The target is a protein annotated as "Plasmid stabilization system", from Methanomicrobiales.

Target sequence: MKPFDIVIIPPAERDLARLDPPSAQRIQKALADLAHEENPYRFLKRLEGNHTPPFFSLRVGKYRAILKIHNERLIIIVIEVGPRRTVYRTF

Starting antibody Fv, with VH and VL each numbered sequentially: VH: QVQLVQSGAEVKKPGASVKLSCKASGYTSTYYYNHWVRQAPGQSLEWLGWIVILNGRIQYSQKFQDRVTITRDTSARTSYMELSSLRSGDTAVYFCARLGFIPLGISADYWGKGTLVTVSS VL: DIQMTQSPDSLAVSLGERATINCKSSQSLHDDDSNTDFLAWYQQKPGQPPKVLIYWGSRRASGVPDRFSASGSGTDFTLTISSLQAADVAVYYCHQSRTTSSTFGQGTKVEIK

In silico complex, binder last:
């Protein structure tokens, strides 16, 4: 099985550059694992919008990678802190 | 093809400073960690610090923080390392390396060939 | 800072025999979120820069022969060369990337007996 190629575009590069090395490495590992999946959609949440191709999110601990899949490539658009996990606990 | 091209060998007297350069060629990305690591003849690898080329974030080794300054020029994809107050114990090969970025399970660690700095009176 | 200690400091092994190098870290290198140890192994031959052999604890880098393998987790790690060849004479370093600092072990010199 040929894995997907990963392409990290400039907004995602800037996001990764702000992370400490362990956090960036954690995200890189998650993307590498996803690229080797037979069905990567199984691990992704489809995002709403009129994007072609559609956008997806991959959760990595407190972060999520926003990506699209095109021509057997995973195109990583941004890395963001997940809103539910980074908000203050207000139980 | 990705290469880290380092500046040429230097001979310095004790008390002087040296500034070495490391230029990345073949890259489209400036996000990576550019590390500086030295090795005295017959000795172990010693990590000096890293800089992110894209945004200038820096971490220094505790041992060297008082004498090492690492800078970068993002548009030139170049890192610089300056070591001040040189002494004979600073004679070493100084490597730059791209560590800690490994997309897709492909090893992307790249090392320069190293720059020999000789400190002698 | 995480201290990295290798053993032995040097090792003489006959051609075709197994070489085993150990590395201990002062803190766990394991990341639960990725289920990965942030530990790499480097080979350095005389007059050359280091070259990564293994990263993320056990993943072999591209082009590295199958005789190189690594095991261990947390704080205790092992590099194995299953059948030593002349080309494997080198110094081997473990390296941690679990923290914002980078730390190398002191190195293990492997020679032919």
């Amino acid at each position: 099985m040929k894995p997907f190629d990963i392409v990290i575009i400039p907004p995602a590069e800037r996001d990764l550059a702000r992370l400490d090395p362990p956090s960036a490495q954690r995200i890189q590992k998650a993307l590498a694992d996803l690229a080797h999946e037979e069905n990567p959609y199984r691990f992704l949440k489809r995002l709403e919008g009129n994007h072609t191709p559609p956008f997806f999110s991959l959760r990595v601990g407190k972060y999520r990678a926003i990506l699209k899949i095109h021509n057997e490539r995973l195109i990583i658009i941004v890395i963001e802190v997940g809103p539910r996990r980074t908000v203050y606990r207000t139980f | 093809q990705v290469q880290l091209v380092q500046s040429g060998a230097e001979v310095k007297k004790p008390g002087a400073s040296v500034k070495l350069s490391c230029k990345a060629s073949g890259y489209t990305s400036t996000y990576y960690y550019n590390h500086w690591v030295r090795q005295a003849p017959g000795q172990s690898l010693e990590w000096l610090g890293w800089i992110v080329i894209l945004n200038g974030r820096i971490q220094y080794s505790q041992k060297f923080q008082d004498r090492v300054t690492i800078t970068r020029d993002t548009s030139a994809r170049t890192s610089y390392m300056e070591l001040s107050s040189l002494r004979s114990g600073d004679t070493a090969v100084y490597f730059c390396a791209r560590l800690g970025f490994i997309p897709l399970g492909i090893s992307a660690d790249y090392w320069g060939k190293g720059t020999l700095v000789t400190v002698s009176s | 800072d995480i201290q990295m200690t290798q053993s032995p400091d040097s090792l003489a092994v006959s051609l075709g025999e197994r070489a085993t190098i150990n590395c201990k870290s002062s803190q766990s290198l394991h990341d639960d979120d990725s289920n990965t140890d942030f530990l790499a192994w480097y080979q350095q031959k005389p007059g050359q820069p280091p070259k990564v052999l293994i990263y993320w604890g056990s993943r072999r880098a591209s082009g590295v022969p199958d005789r190189f393998s690594a095991s261990g987790s947390g704080t205790d790690f092992t590099l194995t060369i299953s059948s030593l060849q002349a080309a494997d004479v080198a110094v081997y370093y473990c390296h941690q990337s679990r923290t914002t600092s980078s730390t190398f072990g002191q190195g293990t010199k492997v020679e032919i007996k």

Nothing here is measured at the bench: structures and effects on binding are all predictions.

We begin, in VH, with N to D at position 55, R to N at 57 and G to L at 100, plus VL D to V at 31. Computed binding goes down sharply. Beforehand, VH N55 and R57 hydrogen-bond to the target's backbone around A17, and VL D31 forms a salt bridge with target R26. The candidate cannot be placed reliably, so losing these contacts is only a possible explanation.

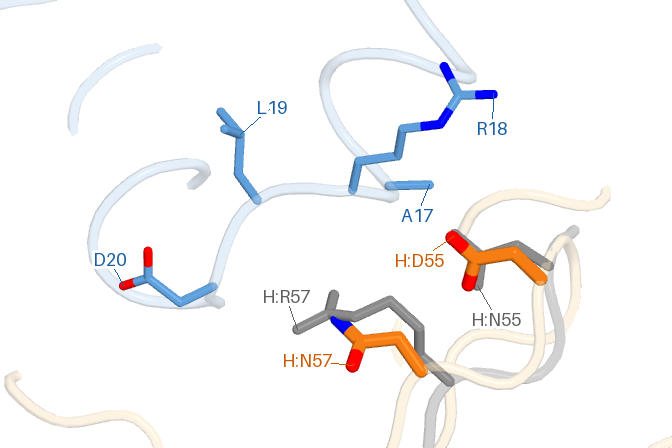
VH R to N at 57 and N to D at 55, with old side chains gray, new ones orange and target A17 to D20 blue. Here and below, any dashes link polar atoms that lie close in one sampled model; only those that persist from model to model count as bonds in the text.

Still from the start, take VH Y to H at position 33, R to T at 57 and I to V at 102, with VL S to I at 97. The modelled interaction gets weaker. Histidine preserves the tyrosine's contacts, but the short threonine loses arginine's bonds to the target backbone, and VL I97 no longer hydrogen-bonds to target Q25. Either loss could matter.

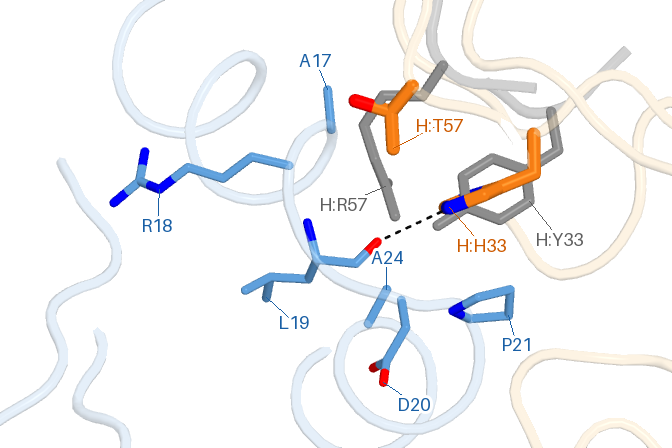
VH Y to H at 33 and R to T at 57, beside target A17 to P21.

Next come VH Y to F at position 31 and I to G at 106. The pair is predicted to strengthen binding and enters the working design. Lacking a hydroxyl, VH F31 gives up a hydrogen bond to target Q28 but lies against E13 as well as L16 and A17. VH 106 makes no lasting contact either way, though glycine might let the loop adjust.

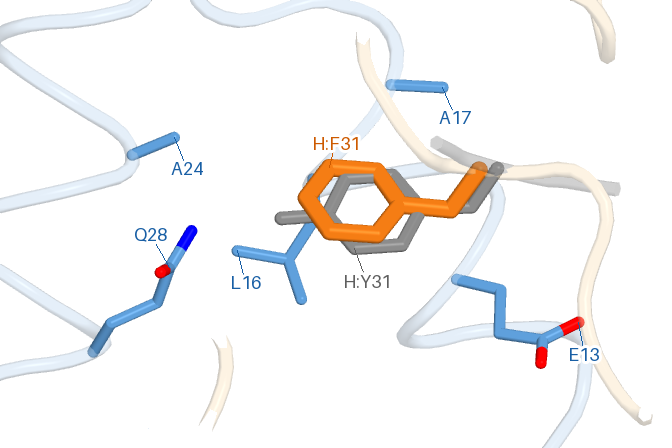
VH Y to F at 31, among target E13, L16, A17 and Q28.

On that base, consider VH Y to W at position 33 and L to D at 104, with VL S to K at 97 and T to L at 100. This is expected to hurt. Tryptophan still meets target P21 but loses the backbone hydrogen bonds to L19 and D20. Aspartate abandons leucine's contact with target I6 and I8, a hydrophobic patch probably ill suited to a charge.

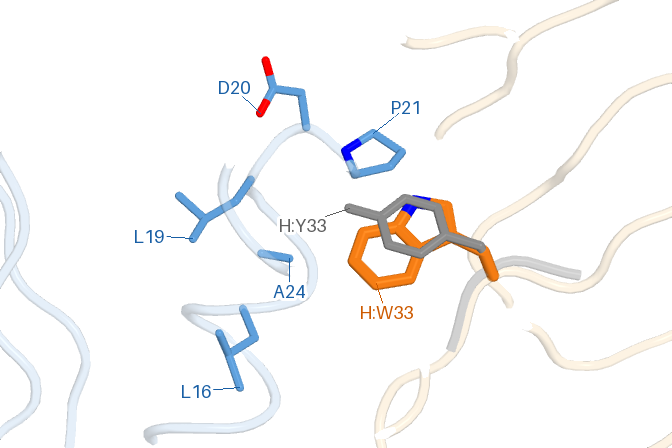
VH Y to W at 33, near target L19, D20, P21 and A24.

With VH V to S at position 52 and N to Y at 55, plus VL F to L at 38 and S to E at 97, computed binding goes down. The new VH residues hydrogen-bond to target A17 and R18. However, the smaller VL L38 loses target P22 and R26, and VL D33 loses its salt bridge to R26, which may outweigh those gains.

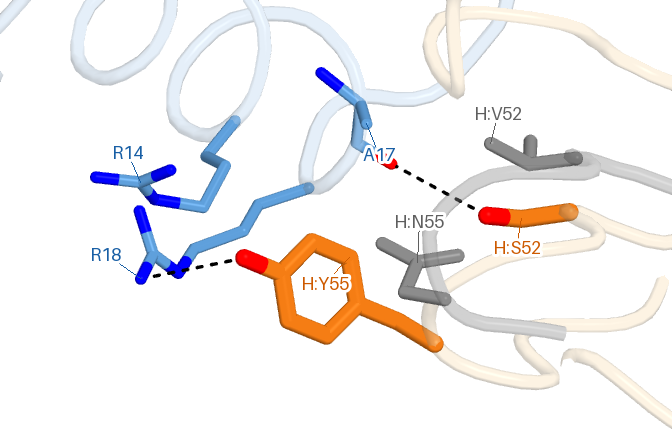
VH N to Y at 55 and V to S at 52, beside target R14, A17 and R18.

Another candidate changes only VH: F to Y at position 31, Y to F at 33, L to E at 54 and L to G at 104. Together they are predicted to be harmless. Both rings remain against the target, while the leucines' packing largely disappears. The contacts do not explain why that costs so little, and the working design stays.

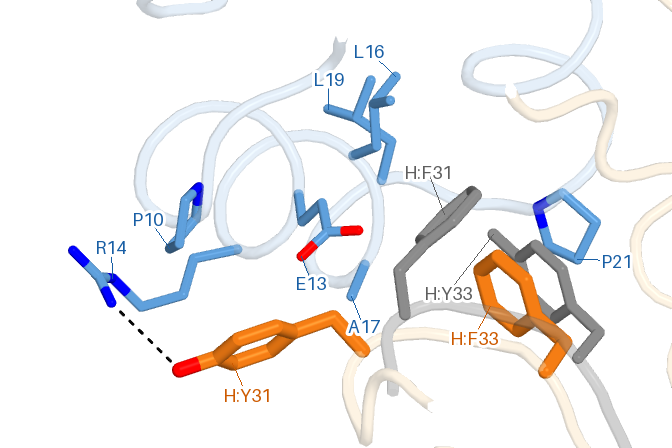
VH F to Y at 31 and Y to F at 33, with target E13, R14, A17 and P21.

Pairing VH Y to F at position 33 with VH G to K at 100 leaves computed binding about level, and neither is kept. Hydrogen bonds to target L19, D20 and Q28 go, but the ring still rests on P21. At VH 33, the ring may matter more than its hydroxyl.

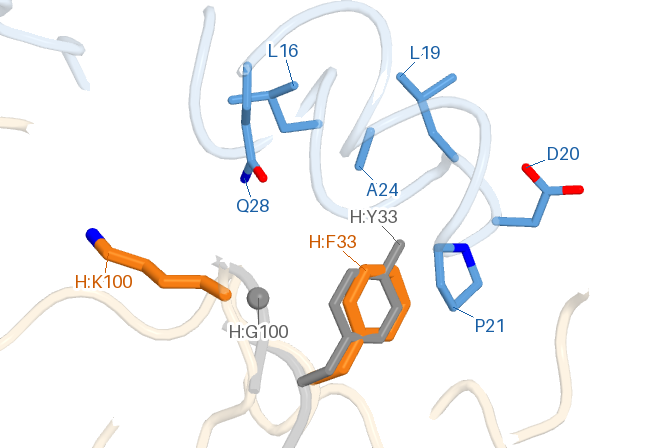
VH Y to F at 33 and G to K at 100, near target P21 and Q28.

Now take VH V to R at position 52 and VL F to E at 38. The modelled interaction gets much weaker. The valine sits against target A17, and the phenylalanine against P22, Q25 and R26. Charges plausibly fit these packed sites poorly, though there is no dependable structure of the candidate to check.

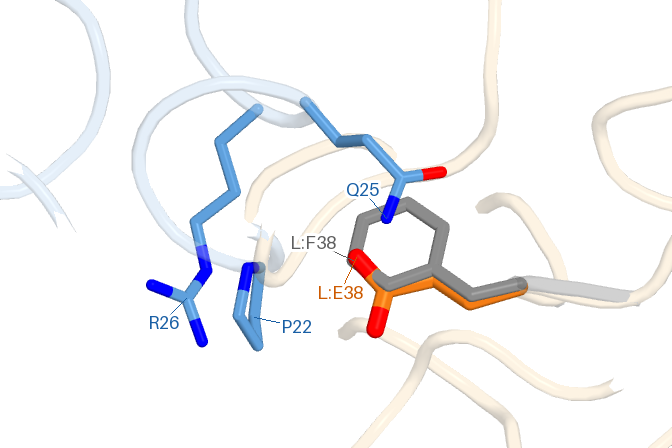
VL F to E at 38, overlaid on the working design's pose, with target P22, Q25 and R26.

VH L to P at position 54, together with VL T to R at 36, is predicted to be very harmful. Proline loses leucine's packing against target R14 and A17. Arginine replaces a hydrogen bond to target K29 with a positive charge right beside that lysine, suggesting repulsion.

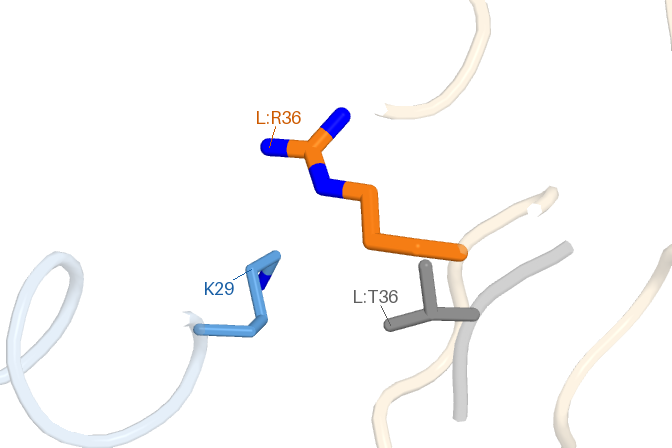
VL T to R at 36, beside target K29.

The next replacements are VH R to Q at position 57 and VL R to L at 59. They are predicted to weaken binding. Glutamine only grazes the stretch from target A17 to L19 where arginine bonds to the backbone, and leucine cannot keep the salt bridge to target D33. We cannot separate the two costs.

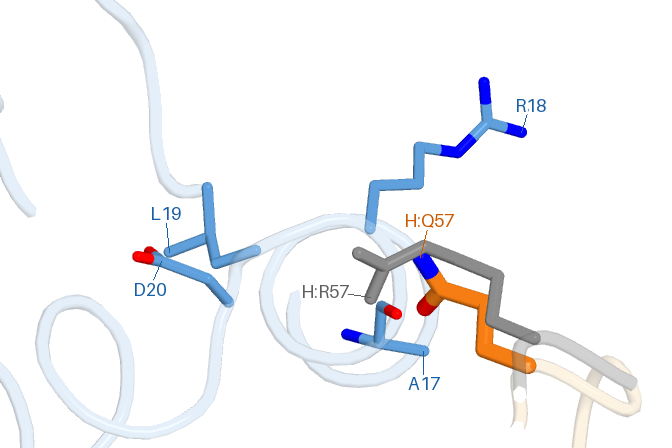
VH R to Q at 57, facing target A17 to D20.

Within VH, try T to S at position 28, F to L at 101, I to V at 102 and P to A at 103. The modelled interaction hardly changes, so the working design stands. VH L101 gains packing against target Q28, perhaps offsetting what the smaller V102 and A103 lose on the target's I6, I8 and Q28.

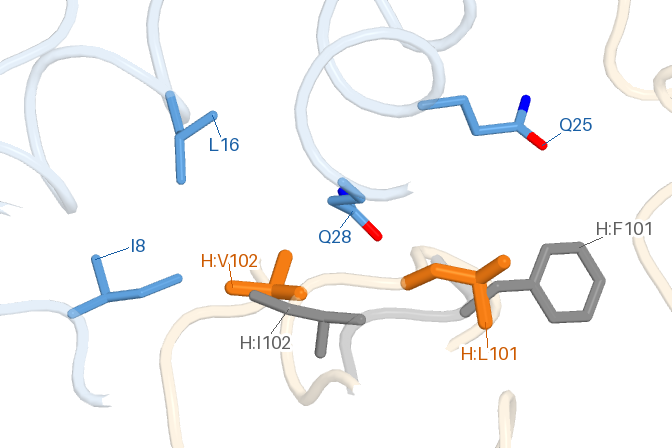
VH F to L at 101 and I to V at 102, near target I8, Q25 and Q28.

Here VH Y to F at position 33 joins VL D to Q at 31, T to M at 36 and T to N at 100. Computed binding goes up, and all four carry forward. VH F33 contacts target P21 and A24, while the flexible VL M36 spreads across target Q25, R26 and K29. That packing may repay the lost hydrogen bonds and VL 31's lost salt bridge. Since VH F33 also appears in unchanged outcomes, the VL replacements probably contribute, though none is tested alone.

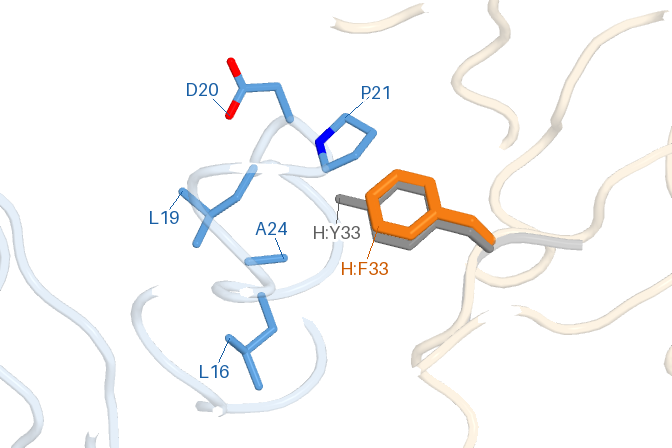
VH Y to F at 33, beside target L19, D20, P21 and A24.

From there, we have VH V to Y at position 52, N to E at 55 and R to M at 57, with VL R to M at 98. These are expected to hurt badly. No trustworthy complex emerges. Tyrosine may crowd target A17, and neither glutamate nor methionine can donate the side-chain hydrogen bonds that VH N55 and R57 offer the target backbone.

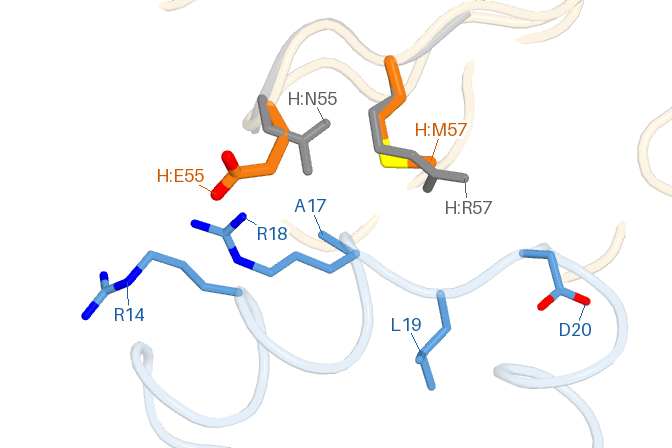
VH R to M at 57 and N to E at 55, with target R14 and A17 to D20.

Consider instead VH L to Y at position 54 and A to L at 108, with VL S to T at 101 and S to F at 102. The modelled interaction gets stronger, making this the working design. VL F102 reaches target P21, which serine did not, and VH Y54 narrows its contact to target R14. VH F31 shifts toward target P10 and R14, while VH V52 and N55 let go of A17. The added ring against proline is an appealing explanation, but indirect effects of VH L108 and VL T101 remain possible.

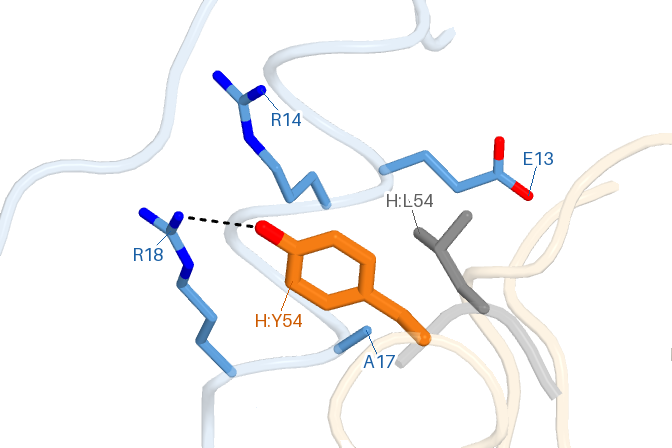
VH L to Y at 54, near target E13, R14, A17 and R18.

Then, in VH, come Y to E at position 32, Y to M at 54, R to G at 57 and G to P at 106. Computed binding goes down steeply. Methionine still packs against the target, but glycine forfeits arginine's backbone bonds to target A17, R18 and L19 and its salt bridge with D20. That is a likely cause, and proline may also strain its loop.

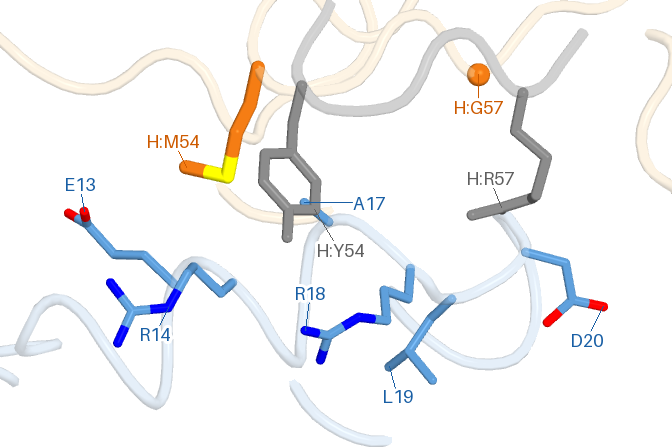
VH Y to M at 54 and R to G at 57, facing target R14 and A17 to D20.

The best design overall carries VH F31, F33, Y54, G106 and L108, with VL Q31, M36, N100, T101 and F102. Its predicted binding is far stronger than the start's, and its interface is modelled with confidence.

Final sequence: VH: QVQLVQSGAEVKKPGASVKLSCKASGYTSTFYFNHWVRQAPGQSLEWLGWIVIYNGRIQYSQKFQDRVTITRDTSARTSYMELSSLRSGDTAVYFCARLGFIPLGGSLDYWGKGTLVTVSS VL: DIQMTQSPDSLAVSLGERATINCKSSQSLHQDDSNMDFLAWYQQKPGQPPKVLIYWGSRRASGVPDRFSASGSGTDFTLTISSLQAADVAVYYCHQSRTNTFTFGQGTKVEIK

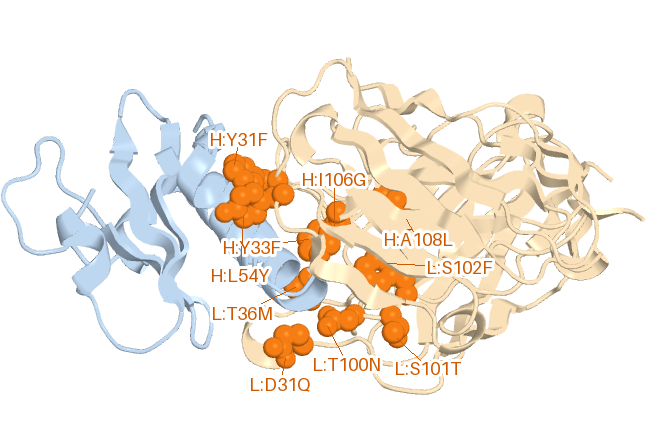
The final complex, with the target pale blue, the binder pale orange and side chains that differ from the start as orange spheres.

So what does this target want? The predictions favor aromatic rings around its P21, supplied by VH F33, VH W50 and VL F102, and along its P10 to R14 stretch, supplied by VH F31 and Y54. They favor arginine at VH 57, bonding to the target backbone from A17 to L19: every candidate that replaces it fares worse, although always alongside other replacements.

Across target P22 to K29, the preference is for uncharged packing from VL M36, F38 and W56, with VL S97 hydrogen-bonding to Q25. Complementary charges flank this patch, VL D33 meeting target R26 and VL R59 meeting target D33. VH L104 covers target I6 and I8, though glycine there is tolerated in one combination.

The combined replacements argue against charges at VH 52, VH 104, VL 38 and VL 97, against proline at VH 54, and against an arginine at VL 36, next to target K29.